Student: The target is the bacterial nucleoid-associated protein H0W96_08960: MPQPNMNQMMQQVQKMQKDMMAAQEQLANETVSSSAGGGMVTVTVTGDLVVKDIKIDPQAIDPEDPELLQDMVLAAVNEAIRQAQEMAANKMGGLTGGLDLGGLGGLGLGM

The starting minibinder, 91 residues long, is: SDEEFRRRLVRLKRFIPFLLKVNLALALQLVREAREMGYTEEEIEEEVEEFLQAVRDVFLELVRENMGGDEYDDEADDFKKRLRELVDKYR

Predicted complex (target, then binder):
């Protein structure tokens, strides 16, 4: 019986894995920033989800209302992470667009 | 440096689930095509093992290029084992 096209499939695997590894390295050097409180708190996160910077305007610091600052930081961090995850998903999705991953979405393997 | 190495290691570990998903999809396609061609389950197992070994070797090569050095055989064996478990579950 004829064999499945293993050589072509393995070449596709090698190219895709190489391209994905390169994209992962690029994501480590790409960032997104999100702000809260009209710009008083700005958080910067890399595409591989490392928080690189938190900038707090001194005007956001009110010792009598620390909960307000806490809320602004929480909002900025969560939004920056969400944007970084979206950026990563878009970059990786472009590399696997020819592969049928639809049936595998429920596996809990991430991304 | 030690910190740069550790950051690369963390990145690699975060990337592994995605690699598993992609290679699982390819393995299941291989199995599906072989069944449509009339291969026996024993013949399909031989093709699957050949595929898993090749993927393990590609993974090992990429990890060594990214991390440096010539270790990581245990990580590649673990990757193959995890992929084997997924293939056996879903084929």
């Amino acid at each position: 019986m004829p064999q499945p096209n293993m050589n072509q499939m393995m070449q596709q695997v090698q190219k895709m894995q190489k391209d994905m590894m390169a994209a992962q390295e690029q994501l480590a050097n790409e960032t997104v920033s999100s702000s809260a409180g009209g710009g008083m708190v700005t958080v910067t996160v890399t595409g591989d989800l490392v928080v690189k910077d938190i900038k707090i305007d001194p005007q956001a610091i009110d010792p009598e209302d620390p909960e307000l600052l806490q809320d602004m930081v929480l909002a900025a961090v969560n939004e920056a992470i969400r944007q970084a995850q979206e950026m990563a998903a878009n970059k990786m999705g472009g590399l696997t667009g020819g592969l049928d991953l639809g049936g595998l979405g429920g596996l809990g393997l991430g991304m | 440096s030690d910190e740069e190495f550790r950051r690369r290691l963390v990145r690699l570990k975060r990337f592994i689930p995605f690699l598993l998903k992609v290679n699982l999809a390819l393995a299941l396609q291989l199995v599906r095509e072989a069944r449509e061609m009339g291969y026996t389950e024993e013949e399909i197992e031989e093709e699957v093992e050949e595929f898993l070994q090749a993927v393990r070797d590609v993974f090992l090569e990429l990890v060594r290029e990214n991390m440096g050095g010539d270790e990581y055989d245990d990580e590649a064996d673990d990757f193959k084992k995890r992929l084997r478990e997924l293939v056996d579950k879903y084929r």

Where do they meet?

Tutor: Binder helices 1 and 2 cover a methionine-rich surface running from target M6 to M21. Helix 1 also reaches target M92, L99 and the polar Q24 and D48. All structures and binding effects here are computed, and would take experiments to confirm.

Student: Take the start as the baseline. Binder V22 touches target M16, M20 and L99, binder Y39 touches target M1, P2 and P4, and binder D74 has no steady partner. Briefly, how does V22->I/Y39->A/D74->G change binding?

Tutor: It leaves predicted binding about as is, so the baseline stays. Isoleucine keeps valine's partners, while alanine loses tyrosine's, suggesting that this hold on the target's N-terminus is dispensable.

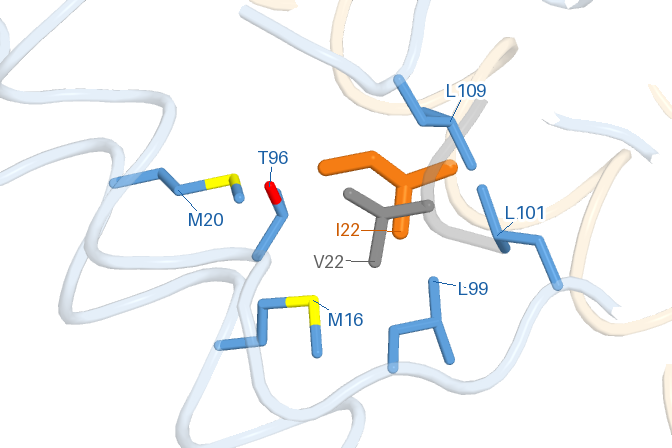
V22->I near target M16, M20 and L99, with the old side chain gray, the new one orange and target residues blue. These views use one predicted model apiece and draw its polar contacts as dashes; the text follows the consensus of the predictions, so the two can differ.

Student: Binder G38 sits in a loop without steady target contact. How would G38->A change the interaction?

Tutor: It likely wouldn't, and isn't kept. The added methyl finds no lasting partner either.

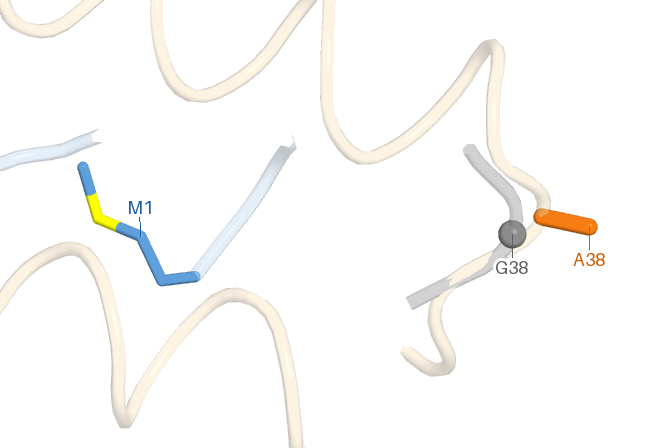
G38->A with target M1.

Student: Binder R14 hydrogen-bonds to target D48's backbone, while binder V55 and N66 touch target V13 and M21, respectively. Does R14->L/V55->A/N66->I outperform the baseline?

Tutor: No, they are predicted to perform alike, so none is kept. The new side chains only graze target Q24, M10 and M21. Contacts gained elsewhere, with target Q3 and M6, may compensate.

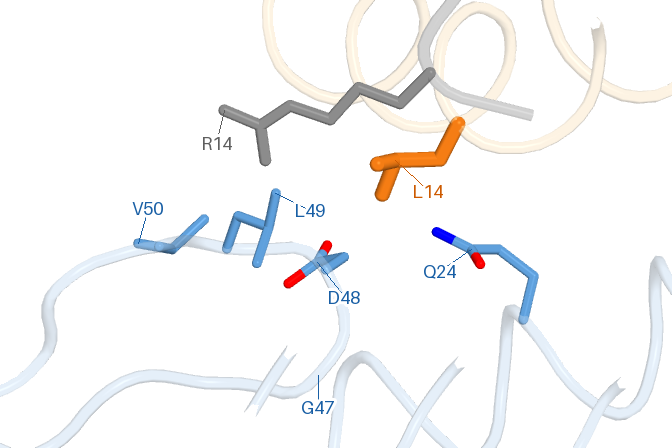
R14->L near target Q24, G47 and D48.

Student: Binder A54, on helix 2, rests against target M10. Does A54->F improve binding?

Tutor: Yes, predicted binding goes up, and this becomes the baseline. The ring reaches target M10, V13 and Q14, probably covering surface that alanine leaves exposed.

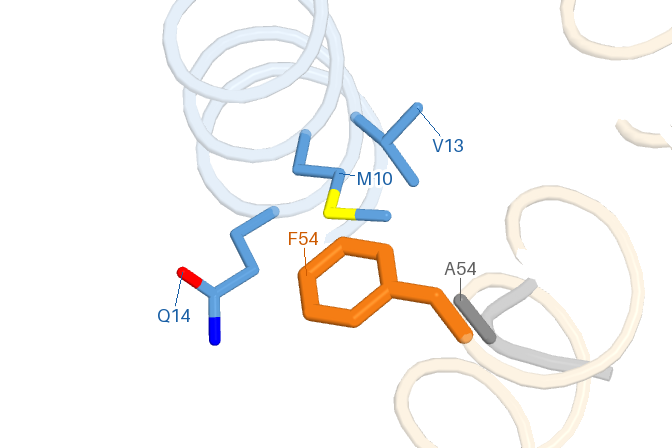
A54->F beside target M10, V13 and Q14.

Student: Binder L19 grazes target Q17 and M20, and binder L62 touches target Q17, K18 and M21. What does replacing both and that new ring, L19->Y/F54->K/L62->G, do?

Tutor: It boosts predicted binding, and all three carry forward. Tyrosine meets target M20 and M21 and hydrogen-bonds to Q24. Lysine retains target M10, while glycine gives up most of leucine's contact. The new bond or reduced crowding may help, but no mutation can be credited alone.

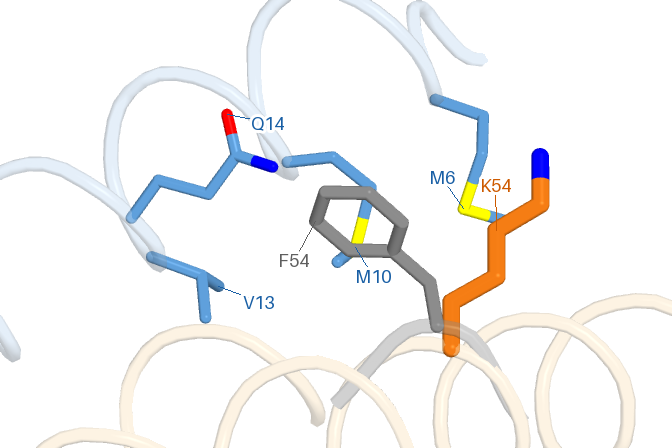
F54->K with target M6, M10, V13 and Q14.

Student: Binder F18 sits among target M20, M92, T96 and M111. Binder V58 touches target V13, Q14 and Q17, and binder F59 grazes that Q17. How would F18->N/V58->S/F59->W change the interaction?

Tutor: It is expected to weaken it, so the baseline stands. Asparagine keeps only target M20 and M92, while serine and tryptophan engage target Q17. Putting small polar groups in two nonpolar packing positions plausibly explains the loss.

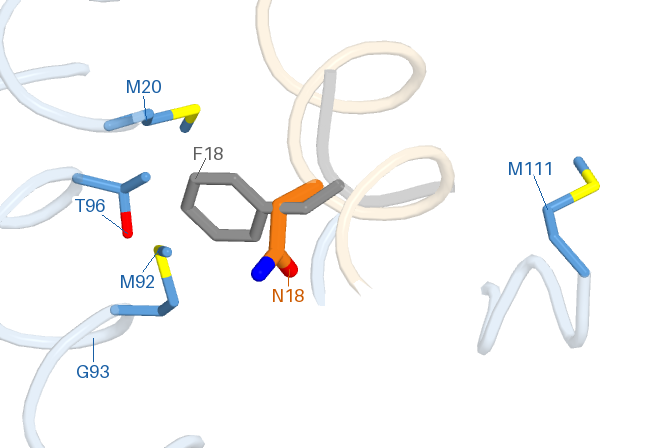
F18->N among target M20, M92, T96 and M111.

Student: Binder V58 keeps those partners, then, and binder N66 touches target M21. Does V58->L/N66->I outperform the baseline?

Tutor: Yes, it outperforms in the predictions and becomes the baseline. Leucine adds target M10, and isoleucine stays against M21. Leucine's longer reach may be the reason, though the mutations aren't separated and binder helix 1 also gains contacts with target D48 and V50.

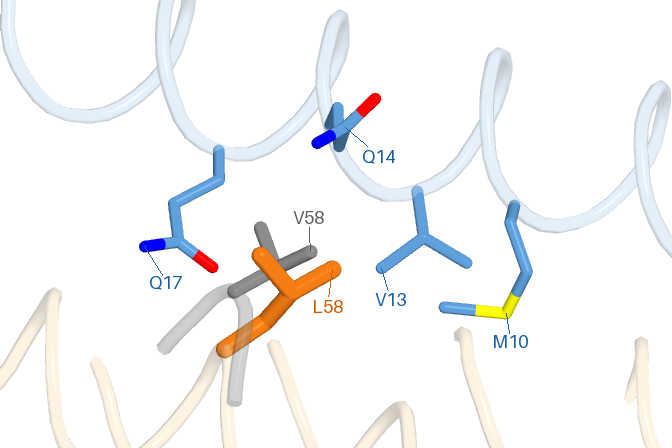
V58->L beside target M10, V13, Q14 and Q17.

Student: Binder R14 now hydrogen-bonds to target G47's backbone, and binder E65 grazes target M21. How does R14->A/E65->N affect binding?

Tutor: It sharply erodes predicted binding and is dropped. Alanine only brushes target M20 and Q24, and asparagine has no steady partner. Losing arginine's bond is the likelier cause. The earlier variant containing R14->L holds level, so arginine's value may depend on the surrounding interface.

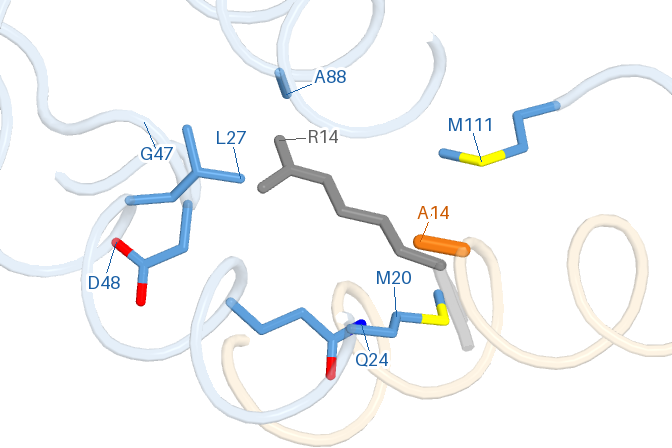
R14->A near target M20, Q24 and G47.

Student: Binder E50 lies against target M6. How would E50->K change the interaction?

Tutor: Little change is predicted, so it isn't kept. Lysine only skims that methionine, and charge seems unimportant here.

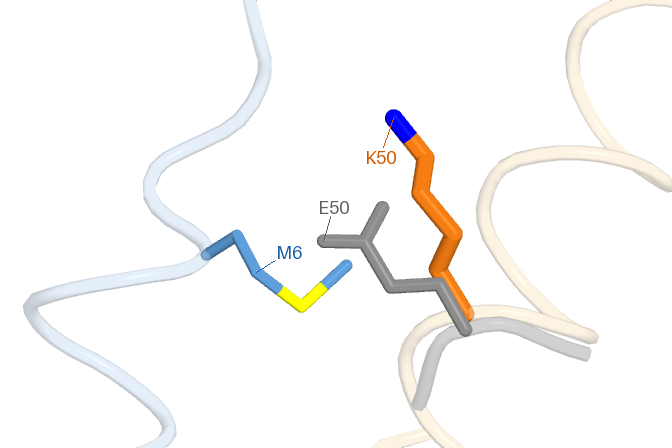
E50->K beside target M6.

Student: Binder E3 touches target V50, binder F18 touches target M20, L95 and T96, and binder E61 grazes target Q17. Does E3->K/F18->L/E61->S beat the baseline?

Tutor: No, they are modelled as performing alike, and the baseline stays. Lysine loses contact, leucine meets target M20 and M92, and serine hydrogen-bonds to target Q17. Position 18 may need nonpolar bulk more than an aromatic ring.

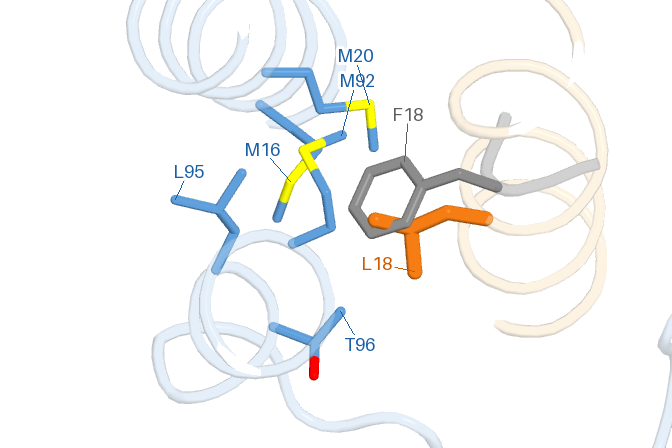
F18->L among target M20, M92, L95 and T96.

Student: With binder R14 bonded to target G47 and binder Y39 against target P4, does R14->F/Y39->K bind better?

Tutor: No, it is predicted to bind far worse and is set aside. Phenylalanine reaches target L49 and A88, lysine has no steady partner, and binder E3 and R7 lose contacts. A ring apparently cannot replace arginine's hydrogen bonding here, though Y39->K may contribute.

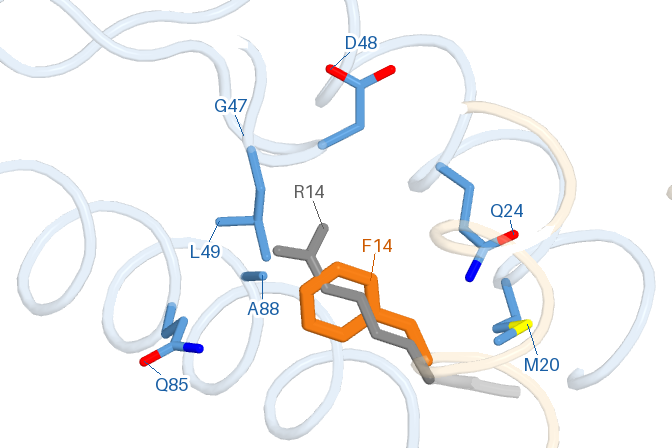
R14->F near target G47, L49 and A88.

Student: Binder V55 now just grazes target M10. What does V55->A alone do?

Tutor: It leaves computed binding about the same, and valine stays. Alanine grazes the same methionine, so the extra bulk seems to add little.

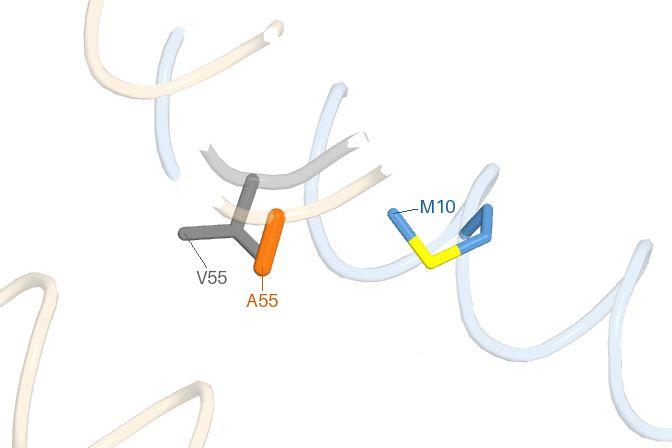
V55->A beside target M10.

Student: Binder Y19 now touches target V13 and hydrogen-bonds to target Q17. How would Y19->M change the interaction?

Tutor: It is predicted to strengthen it, giving a new baseline. Methionine lies against target Q17 without that bond, while binder R14 gains target M92 and binder K21 bonds to target G105's backbone. A flexible side chain may let helix 1 settle better.

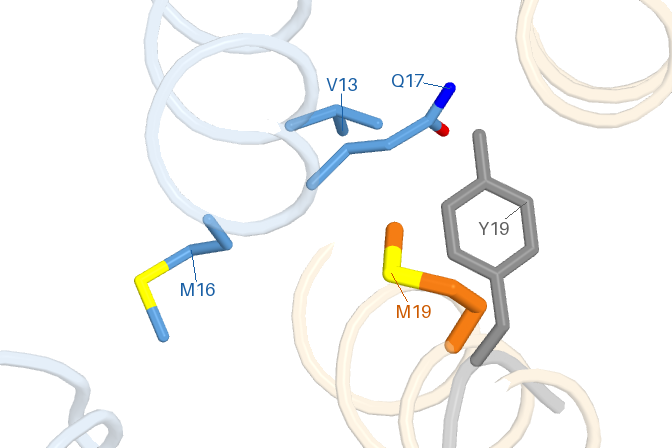
Y19->M with target V13, M16 and Q17.

Student: Binder E33 brushes target M9. Does E33->R outperform the baseline?

Tutor: No, predicted binding is similar, so it isn't kept. Arginine finds no steady partner, which suggests a peripheral position.

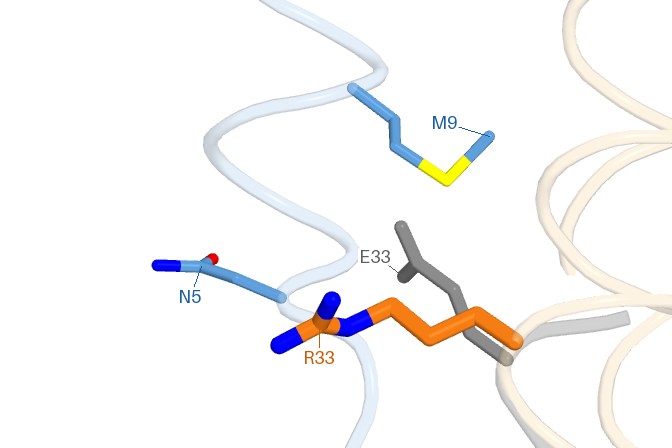
E33->R near target N5 and M9.

Student: Binder M19 touches target Q17, and binder V22 touches target M16 and L99. Does M19->L/V22->L improve binding?

Tutor: No, modelled binding is worse, and the baseline holds. Binder L19 only skims target V13 and Q17, though binder L22 adds target V13. Branched leucine may fit position 19 less well, or crowd position 22.

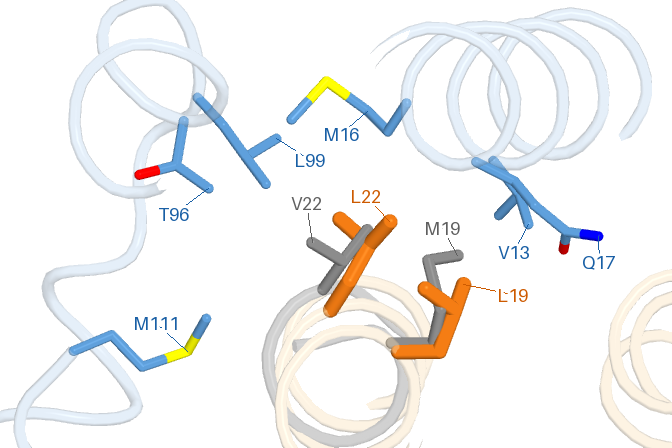
M19->L/V22->L among target V13, M16, Q17 and L99.

Student: Binder N23 grazes target V13, and binder G62 grazes target Q17 and M21. How does N23->M/G62->I change binding?

Tutor: It greatly erodes predicted binding and is dropped. Methionine now presses on target V13 and isoleucine on Q17, yet binder R7, V10 and R14 lose contacts. The added bulk may shift the target away from that end of helix 1.

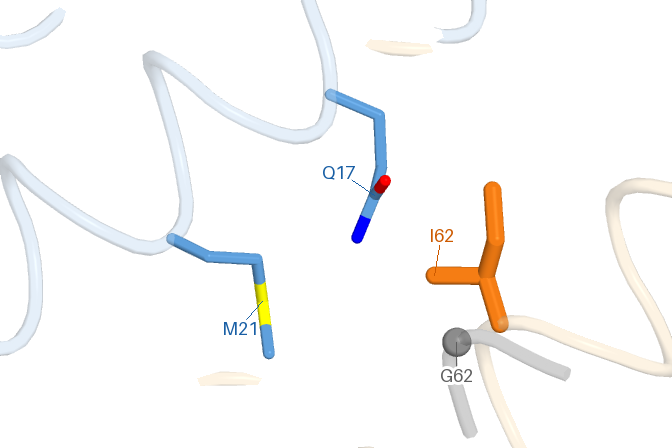
G62->I beside target Q17 and M21.

Student: Binder A25 touches target L101. How would A25->R change the interaction?

Tutor: It is expected to make little difference and isn't kept. Arginine bonds to target D100's backbone and meets target L101 and L104, but binder K21 loses its bond to target G105, perhaps cancelling the gain.

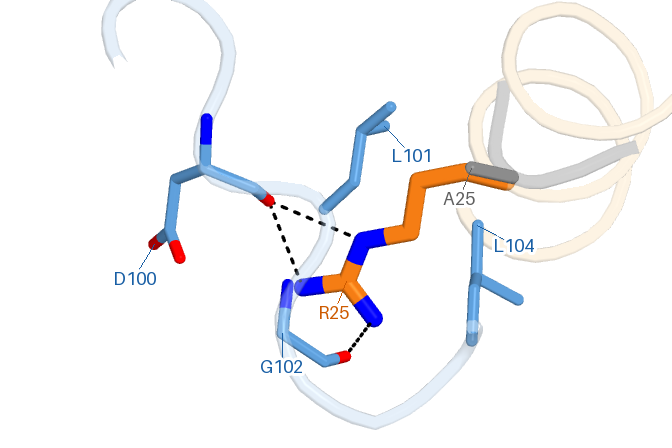
A25->R near target D100, L101 and L104.

Student: Which design is best overall?

Tutor: The one carrying L19->M/A54->K/V58->L/L62->G/N66->I, predicted to bind far better than the start, with a confidently modelled interface: SDEEFRRRLVRLKRFIPFMLKVNLALALQLVREAREMGYTEEEIEEEVEEFLQKVRDLFLEGVREIMGGDEYDDEADDFKKRLRELVDKYR

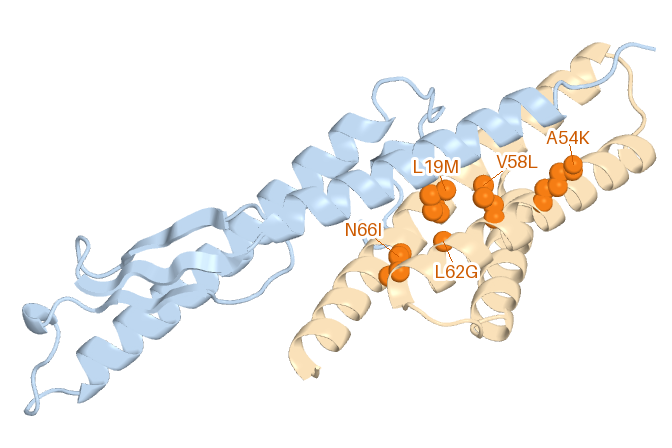
The final complex, with the target pale blue, the binder pale orange and side chains that differ from the start as orange spheres.

Student: What does this target want from a binder?

Tutor: The predictions favor a nonpolar face with polar anchors. On binder helix 1, that means a sizeable hydrophobe at 18 against target M20 and M92, methionine at 19, and valine or isoleucine at 22. Binder R14 supplies hydrogen bonds to target G47 and Q85.

On helix 2, they favor a side chain longer than alanine at 54 over target M10, and leucine at 58 along target V13 and Q14, together with isoleucine at 66 against target M21. Judging from combined mutations, they disfavor replacing R14 in this interface, small polar residues at 18 and 58, paired leucines at 19 and 22, and added bulk at 23 and 62 together.